Minibinder design against a putative PAS/PAC sensor protein

The target was a putative PAS/PAC sensor protein from Chlorobiales, and the sequence used may represent only one domain of it.

Target sequence: MSEHHIDKSLLIKAIDKTSEGIAISDARQPDNPLIFVNNGFTEITGYNSEEILGKNCRFLQGPETNKEASQMIRESLGTGKHCVVELRNHKKNGEAFWNRLSLNPIRDENGEITHFVGIQSDITESKKLEEMLTSLVNAFLVYFGSQDNSYERTLDDLNKIISKTEVTDENRERIGLLKKLIEAVETSKF

Starting binder, 66 residues: GRRRRRRRGSQWRRRRRRLRRQLEKLLAAMKKRLDENADKKGSKSYKKPFKVYELFKEIYILFFGP

Backbone model:
Amino acid sequence: MSEHHIDKSLLIKAIDKTSEGIAISDARQPDNPLIFVNNGFTEITGYNSEEILGKNCRFLQGPETNKEASQMIRESLGTGKHCVVELRNHKKNGEAFWNRLSLNPIRDENGEITHFVGIQSDITESKKLEEMLTSLVNAFLVYFGSQDNSYERTLDDLNKIISKTEVTDENRERIGLLKKLIEAVETSKF
Amino acid sequence: GRRRRRRRGSQWRRRRRRLRRQLEKLLAAMKKRLDENADKKGSKSYKKPFKVYELFKEIYILFFGP
């Protein structure tokens, strides 16, 4: 056996170490049913594999799902072209989240699509942090243009959002800096 | 109207590039203001805005740095 041979069980274990969701659908069957999901997928969505294998991934969609992203996914499935979208999806408990979905075809030797691989990332917190920073930067750009104190309302709104944001290992440094910035601005009176 | 050939990248990347450019613009404006007040470097009226500027620089590096 070659030292470079990667056995199937090792590949599955490696896929289960990522925090991203990985899902494989079978394009040869009606309606592209899911045939595999990793641990990251079940952790993100709250669904166990037993309840979702055999179903199309659209079960994650719901009232807040953005139609443009759904259309891009349909086009990718129909044409076999790769797509990356930000999709508003819903967990089993009903909680909405932002799913960054990368959808890629898998082809056989003849170029025919046999499967699709979907890679999902929950970007809800990253998106929130960037929106908060964007609001603050814009408020200060207005202030420097007109000496207007309108940034104070933005600071109040950001404080409320930060107080509701769970601090994780991934976001601790960014949350910490944003807190320091808000405190510094509040004491400085531009 | 004029139609631009659009990149097929993520909306996420476009929003990040816009934010990066706006933060760079803010940092330049703050530095200009601080440079205009350089004769007051020992005062509280300079030290507090300088601290805010330095924090925005740290945020820039954390969000967009290497």

The site lay mainly on two target helices. One presented Leu133, Val137, Phe140, Leu141 and Phe144 beside the polar Glu130 and Asn138. The other presented Leu177, Leu181, Ala184 and Val185 and led into a tail ending at Phe190. The binder met this surface with two helices of its own.

All structures and binding effects described here came from computation, and none was measured in an experiment. Each design was compared with the parent sequence, meaning the best one found up to that point. Mutations always refer to the binder.

Design 1. Q11R, L19I and L62W together were predicted to impair binding severely. In the parent sequence, Leu19 on the binder's first helix lay against target Glu130, Leu133 and Thr134, and Leu62 on the second met Glu173, Arg174 and Leu177. Gln11 only grazed target Glu68. The mutant could not be placed reliably, so its contacts were unknown. A branch near the backbone at 19 or a bulky ring at 62 may have spoiled the fit.

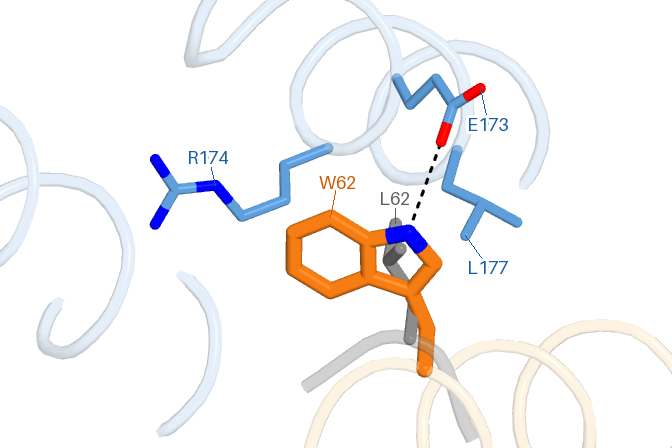
L62W beside target Glu173, Arg174 and Leu177, with the old side chain gray, the new one orange and target residues blue. The close-ups each come from a single predicted structure, whose polar contacts are dashed; only those that persist from model to model count as bonds in the text.

Design 2. With M30W, V52W and L55Y, predicted affinity decreased sharply. Binder Met30 had contacted target Phe144 and Phe190, Val52 had sat against Ala184, Val185 and Phe190, and Leu55 had covered Lys180 and Leu181. No dependable pose emerged. Each mutation put a large aromatic group where a smaller side chain already reached the target, making crowding a plausible cause.

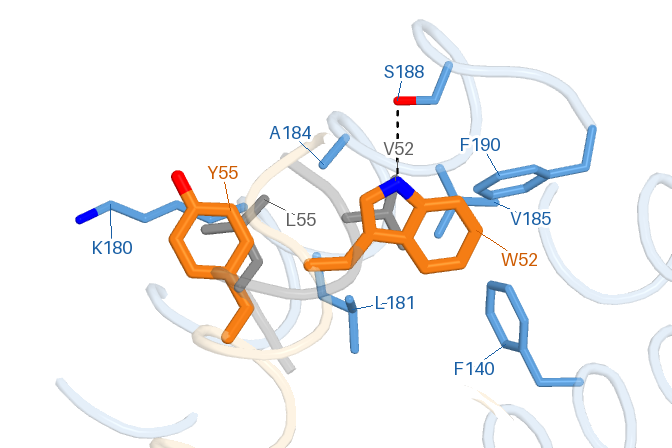
V52W and L55Y near target Lys180, Leu181, Ala184, Val185 and Phe190.

Design 3. The R16L, V52P design was predicted to bind worse. Binder Leu16 still touched target Glu130 but could not keep arginine's salt bridge, which Arg15 formed instead. Pro52 retained the valine's contacts and added target Ser188. Nearby, binder Lys48 lost its hydrogen bond to the backbone of target Thr187, and Pro49 left Phe190. Proline lacks the amide hydrogen that supports a helix and may have disturbed this end of the interface.

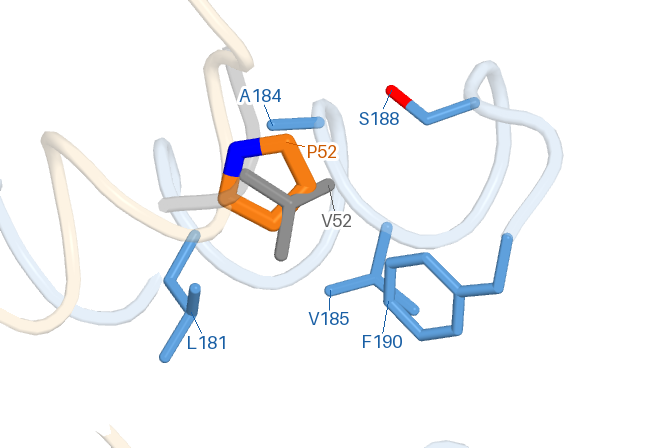
V52P with target Ala184, Val185, Ser188 and Phe190.

Design 4. R33W, K48M and E58L were expected to reduce affinity. Binder Trp33 met target Phe144 and Leu58 met Leu177, just as their charged predecessors had, so the added hydrophobicity brought neither a new partner. Met48 rested against target Ala184 and Ser188 but lacked the amino group that had bonded to Thr187. That loss may have outweighed the small gains in packing.

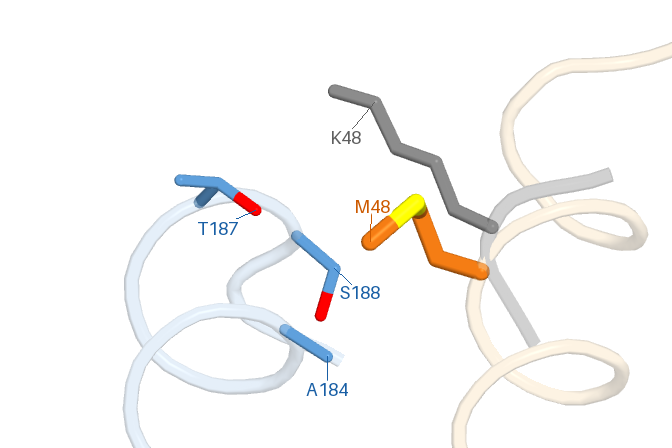
K48M with target Ala184, Thr187 and Ser188.

Design 5. A large decrease in predicted affinity followed L19R, K25R and L26I, and the binder's position became uncertain. Binder Lys25 had contacted target Leu141, while Leu26 had nestled among Val137, Phe140, Leu141 and Phe144. Arginine at 19 may have brought charge too close to target Leu133, or isoleucine at 26 may have had the wrong shape for its hydrophobic surroundings.

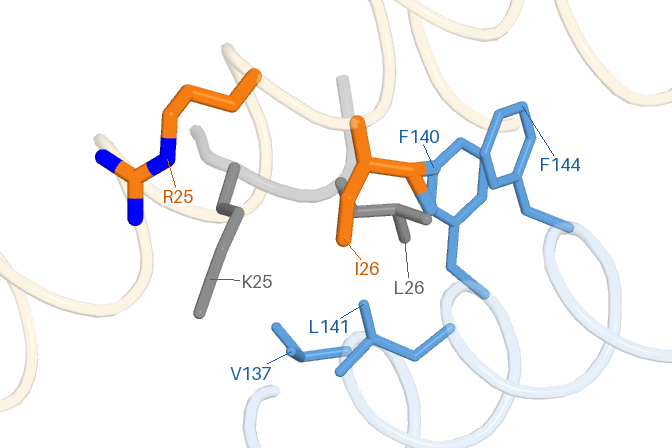
L26I and K25R beside target Val137, Phe140, Leu141 and Phe144.

Design 6. K48L, P49K and V52N were predicted to impair binding. Binder Leu48 lost the hydrogen bond to target Thr187 and only brushed Ser188, and Lys49 kept little of proline's contact with Phe190. Asn52 stayed against target Ala184 and hydrogen-bonded to Ser188, but gave up Val185 and Phe190. The new bond and some added packing elsewhere apparently did not make up for these losses.

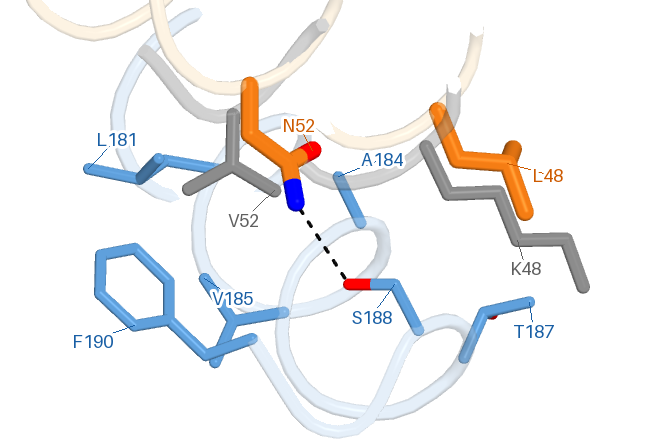
V52N and K48L near target Ala184, Val185, Thr187, Ser188 and Phe190.

Design 7. Predicted affinity decreased with L23Y and E58N. Binder Tyr23 kept the leucine's contact with target Val137 and extended to Leu133, while Asn58 remained on Leu177. However, binder Leu19 lost target Leu133 and Lys25 lost Leu141. The larger ring may have displaced its neighbors, gaining contact at their expense.

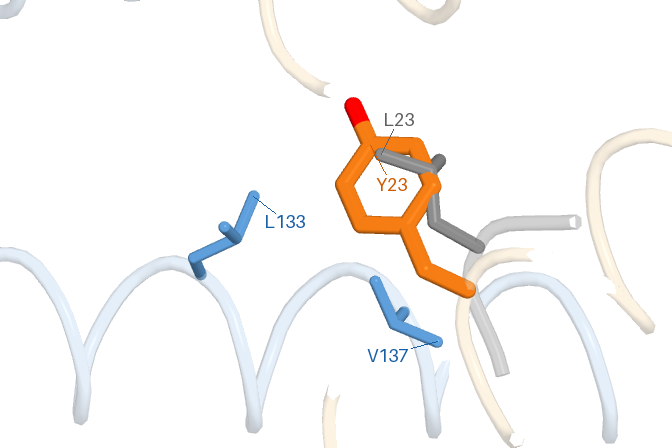
L23Y with target Leu133 and Val137.

Design 8. The combination of E58D and F63P was expected to reduce affinity. Binder Asp58 still reached target Leu177. Phe63 had lain against target Leu133 and Arg174, whereas proline left Leu133 and scarcely reached Arg174. New contacts appeared elsewhere, including a salt bridge from binder Arg15 to target Glu130, but probably could not offset removing the aromatic ring and putting proline in the helix.

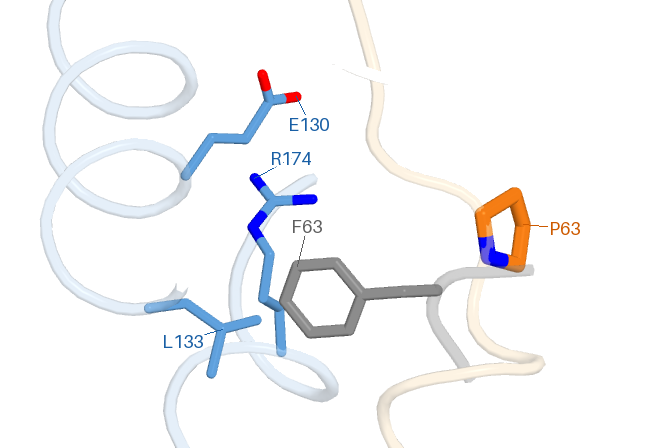
F63P with target Glu130, Leu133 and Arg174.

Design 9. A29M and F63W were predicted to improve binding, and this design became the parent sequence. Binder Ala29 had made no steady contact, but the longer methionine reached target Phe144. Trp63 kept Leu133 and Arg174 and spread onto target Leu129 and Leu178. Both mutations covered more hydrophobic surface, and either could have supplied the gain. It came despite the loss of the salt bridge between binder Arg16 and target Glu130.

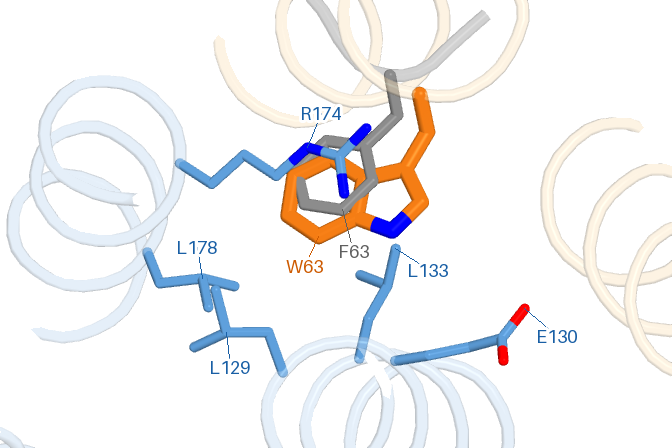
F63W among target Leu129, Glu130, Leu133, Arg174 and Leu178.

Design 10. With Q22L, L23K and L62M, the design was predicted to bind much worse and had no trustworthy pose. Binder Gln22 had hydrogen-bonded to target Asn138, which a leucine side chain cannot do, and Lys23 introduced charge where leucine had met Val137. Either could explain the result, although methionine at 62, the position facing target Leu177, could not be excluded.

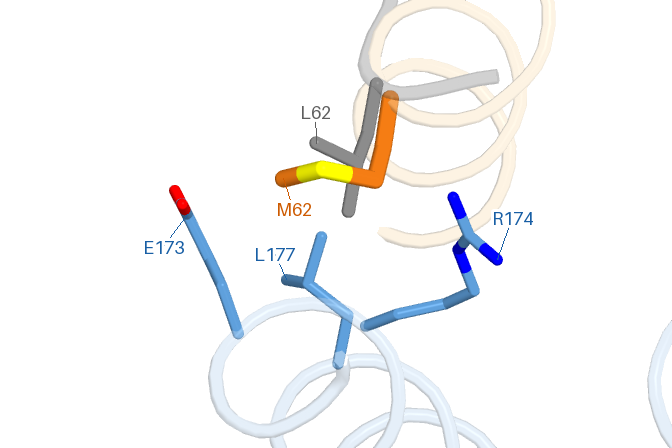
L62M beside target Glu173, Arg174 and Leu177.

Design 11. Q22R, F56L and L62V were expected to enhance affinity, and all were carried into the new parent sequence. Binder Arg22 preserved both the hydrogen bond to target Asn138 and the contact with Leu141. Val62 kept the same partners as leucine. Leu56 retained target Leu181 but lost the phenylalanine's contacts with Leu136 and Phe140. The contacts therefore did not explain the gain, though smaller side chains may have let the second helix settle more comfortably.

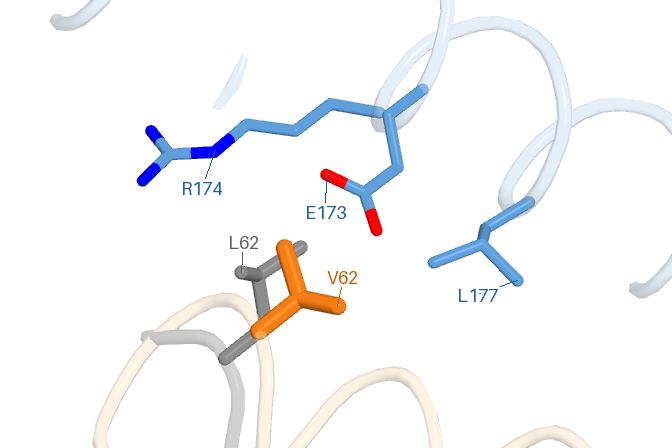
L62V beside target Glu173, Arg174 and Leu177.

Design 12. L26M and I59R were predicted to impair binding greatly, leaving no reliable model of the complex. Binder Ile59 had sat among target Leu133, Leu177 and Leu181, where an arginine would probably have to bury its charge. Methionine at 26 remained hydrophobic, but may have fitted less well than leucine around target Phe140 and Leu141.

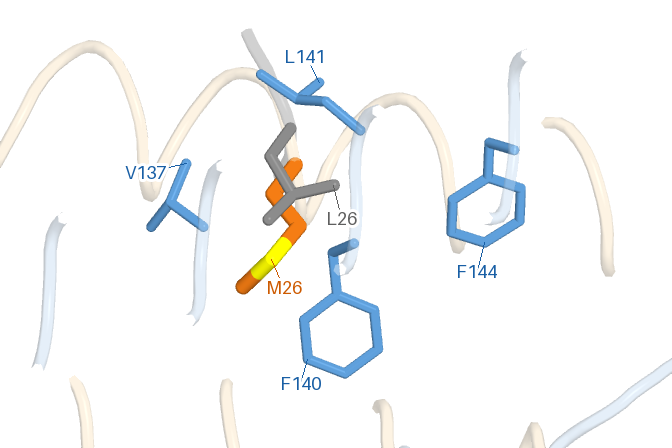
L26M with target Val137, Phe140, Leu141 and Phe144.

Design 13. After Q11A, K25Q and G65L, predicted affinity decreased. Binder positions 11 and 65 had no steady target contact before or after, and Gln25 touched target Leu141 as lysine had. Some contacts were even gained, including the salt bridge from binder Arg16 to target Glu130. The interface offered no clear explanation.

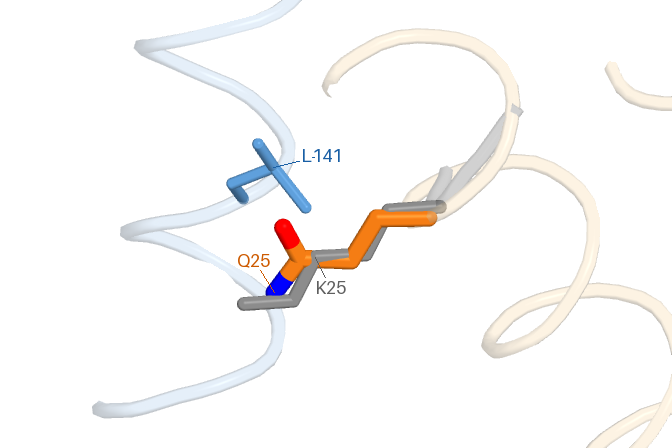
K25Q next to target Leu141.

Design 14. R22Q, V62L and W63F, each restoring a starting residue, were expected to reduce affinity substantially. Binder Gln22 and Leu62 kept the partners of the residues they replaced. Phe63 touched target Leu129, Glu130, Leu133 and Arg174 but fell short of Leu178, which may have contributed. The result supported Arg22, Val62 and Trp63 as a set, since Met29 and Leu56 did not sustain the predicted gain without them.

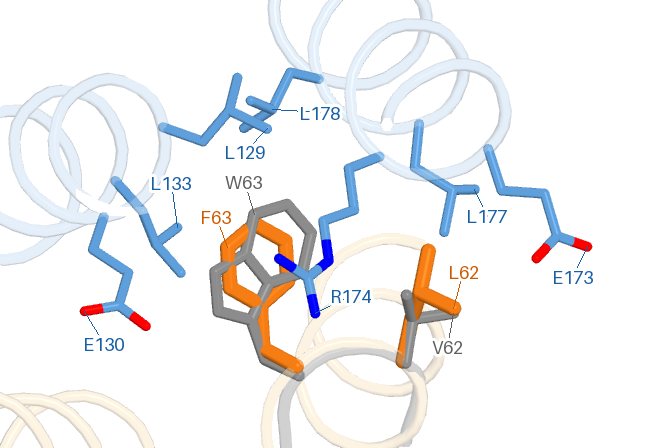
W63F and V62L near target Leu129, Leu133, Arg174, Leu177 and Leu178.

Design 15. G1S and R6L left predicted affinity essentially unchanged, and the parent sequence was kept. Both lay in the binder's N-terminal loop, where neither original residue made steady contact. Ser1 gained none and Leu6 merely skimmed target Met72, consistent with a minor role for these positions.

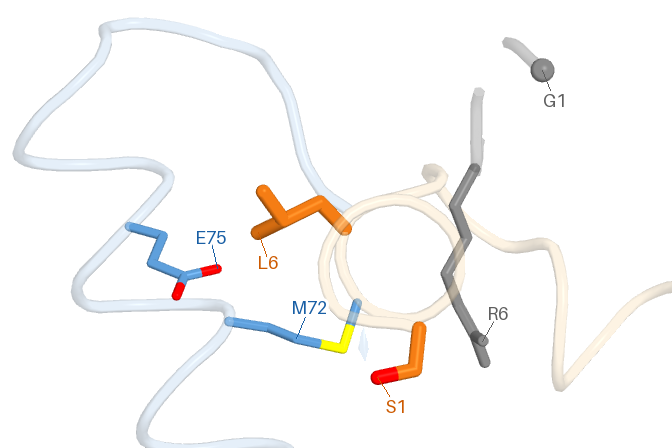
R6L and G1S with target Met72 and Glu75, the old binder laid onto the new pose.

Design 16. The L23E, L56H design was predicted to bind far worse. Binder Glu23 retained only a trace of leucine's contact with target Val137. His56 kept target Leu181 and added Phe140, but placed a polar ring against nonpolar side chains. Both mutations probably carried a cost for shedding water that this surface could not repay with hydrogen bonds.

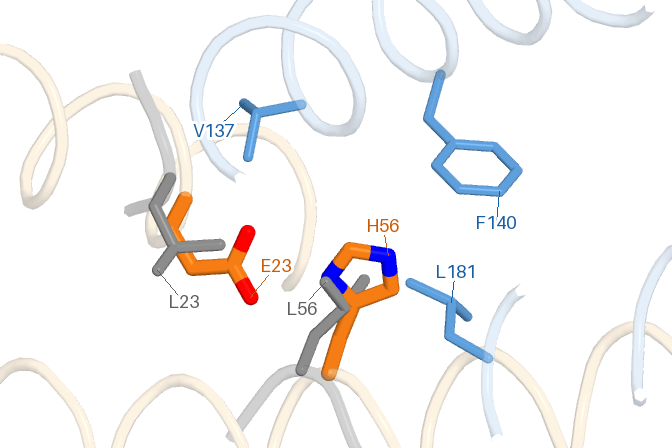
L56H and L23E with target Val137, Phe140 and Leu181.

Design 11 was the best overall, carrying Q22R, A29M, F56L, L62V and F63W. It was predicted to bind far better than the starting sequence, and its interface was modelled with confidence.

Final sequence: GRRRRRRRGSQWRRRRRRLRRRLEKLLAMMKKRLDENADKKGSKSYKKPFKVYELLKEIYIVWFGP

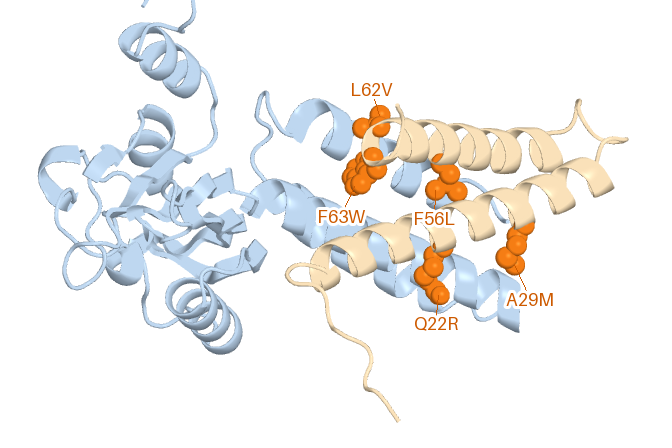
The final complex, with the target pale blue, the binder pale orange and side chains that differ from the start as orange spheres.

Because mutations were made in groups, the preferences at individual positions remained inferences. The predictions favored a core of moderately sized hydrophobic side chains. On the binder's first helix, Leu19, Leu23 and Leu26 covered the target from Leu133 to Phe144, with Met29 and Met30 also meeting Phe144. On the second, Val52, Leu55, Leu56, Ile59 and Val62 followed target Leu177, Leu181, Ala184 and Val185. Extra bulk appeared useful at 29 and at 63, where tryptophan reached target Leu129 and Leu178.

At the edges, the favored design had hydrogen-bonding side chains at binder 22 and 48, facing target Asn138 and the Thr187 backbone. Binder Trp12 rested on target Val84 and Glu86, and Arg15 paired with Glu86 and Glu130. The predictions argued against charged or polar residues at core positions 19, 23, 52, 56 and 59, proline at 52 or 63, and large aromatics at 23, 30, 52, 55 or 62. Even conservative replacements of Leu19 and Leu26 appeared only in designs that lost a reliable pose, so the predictions favored keeping leucine at both.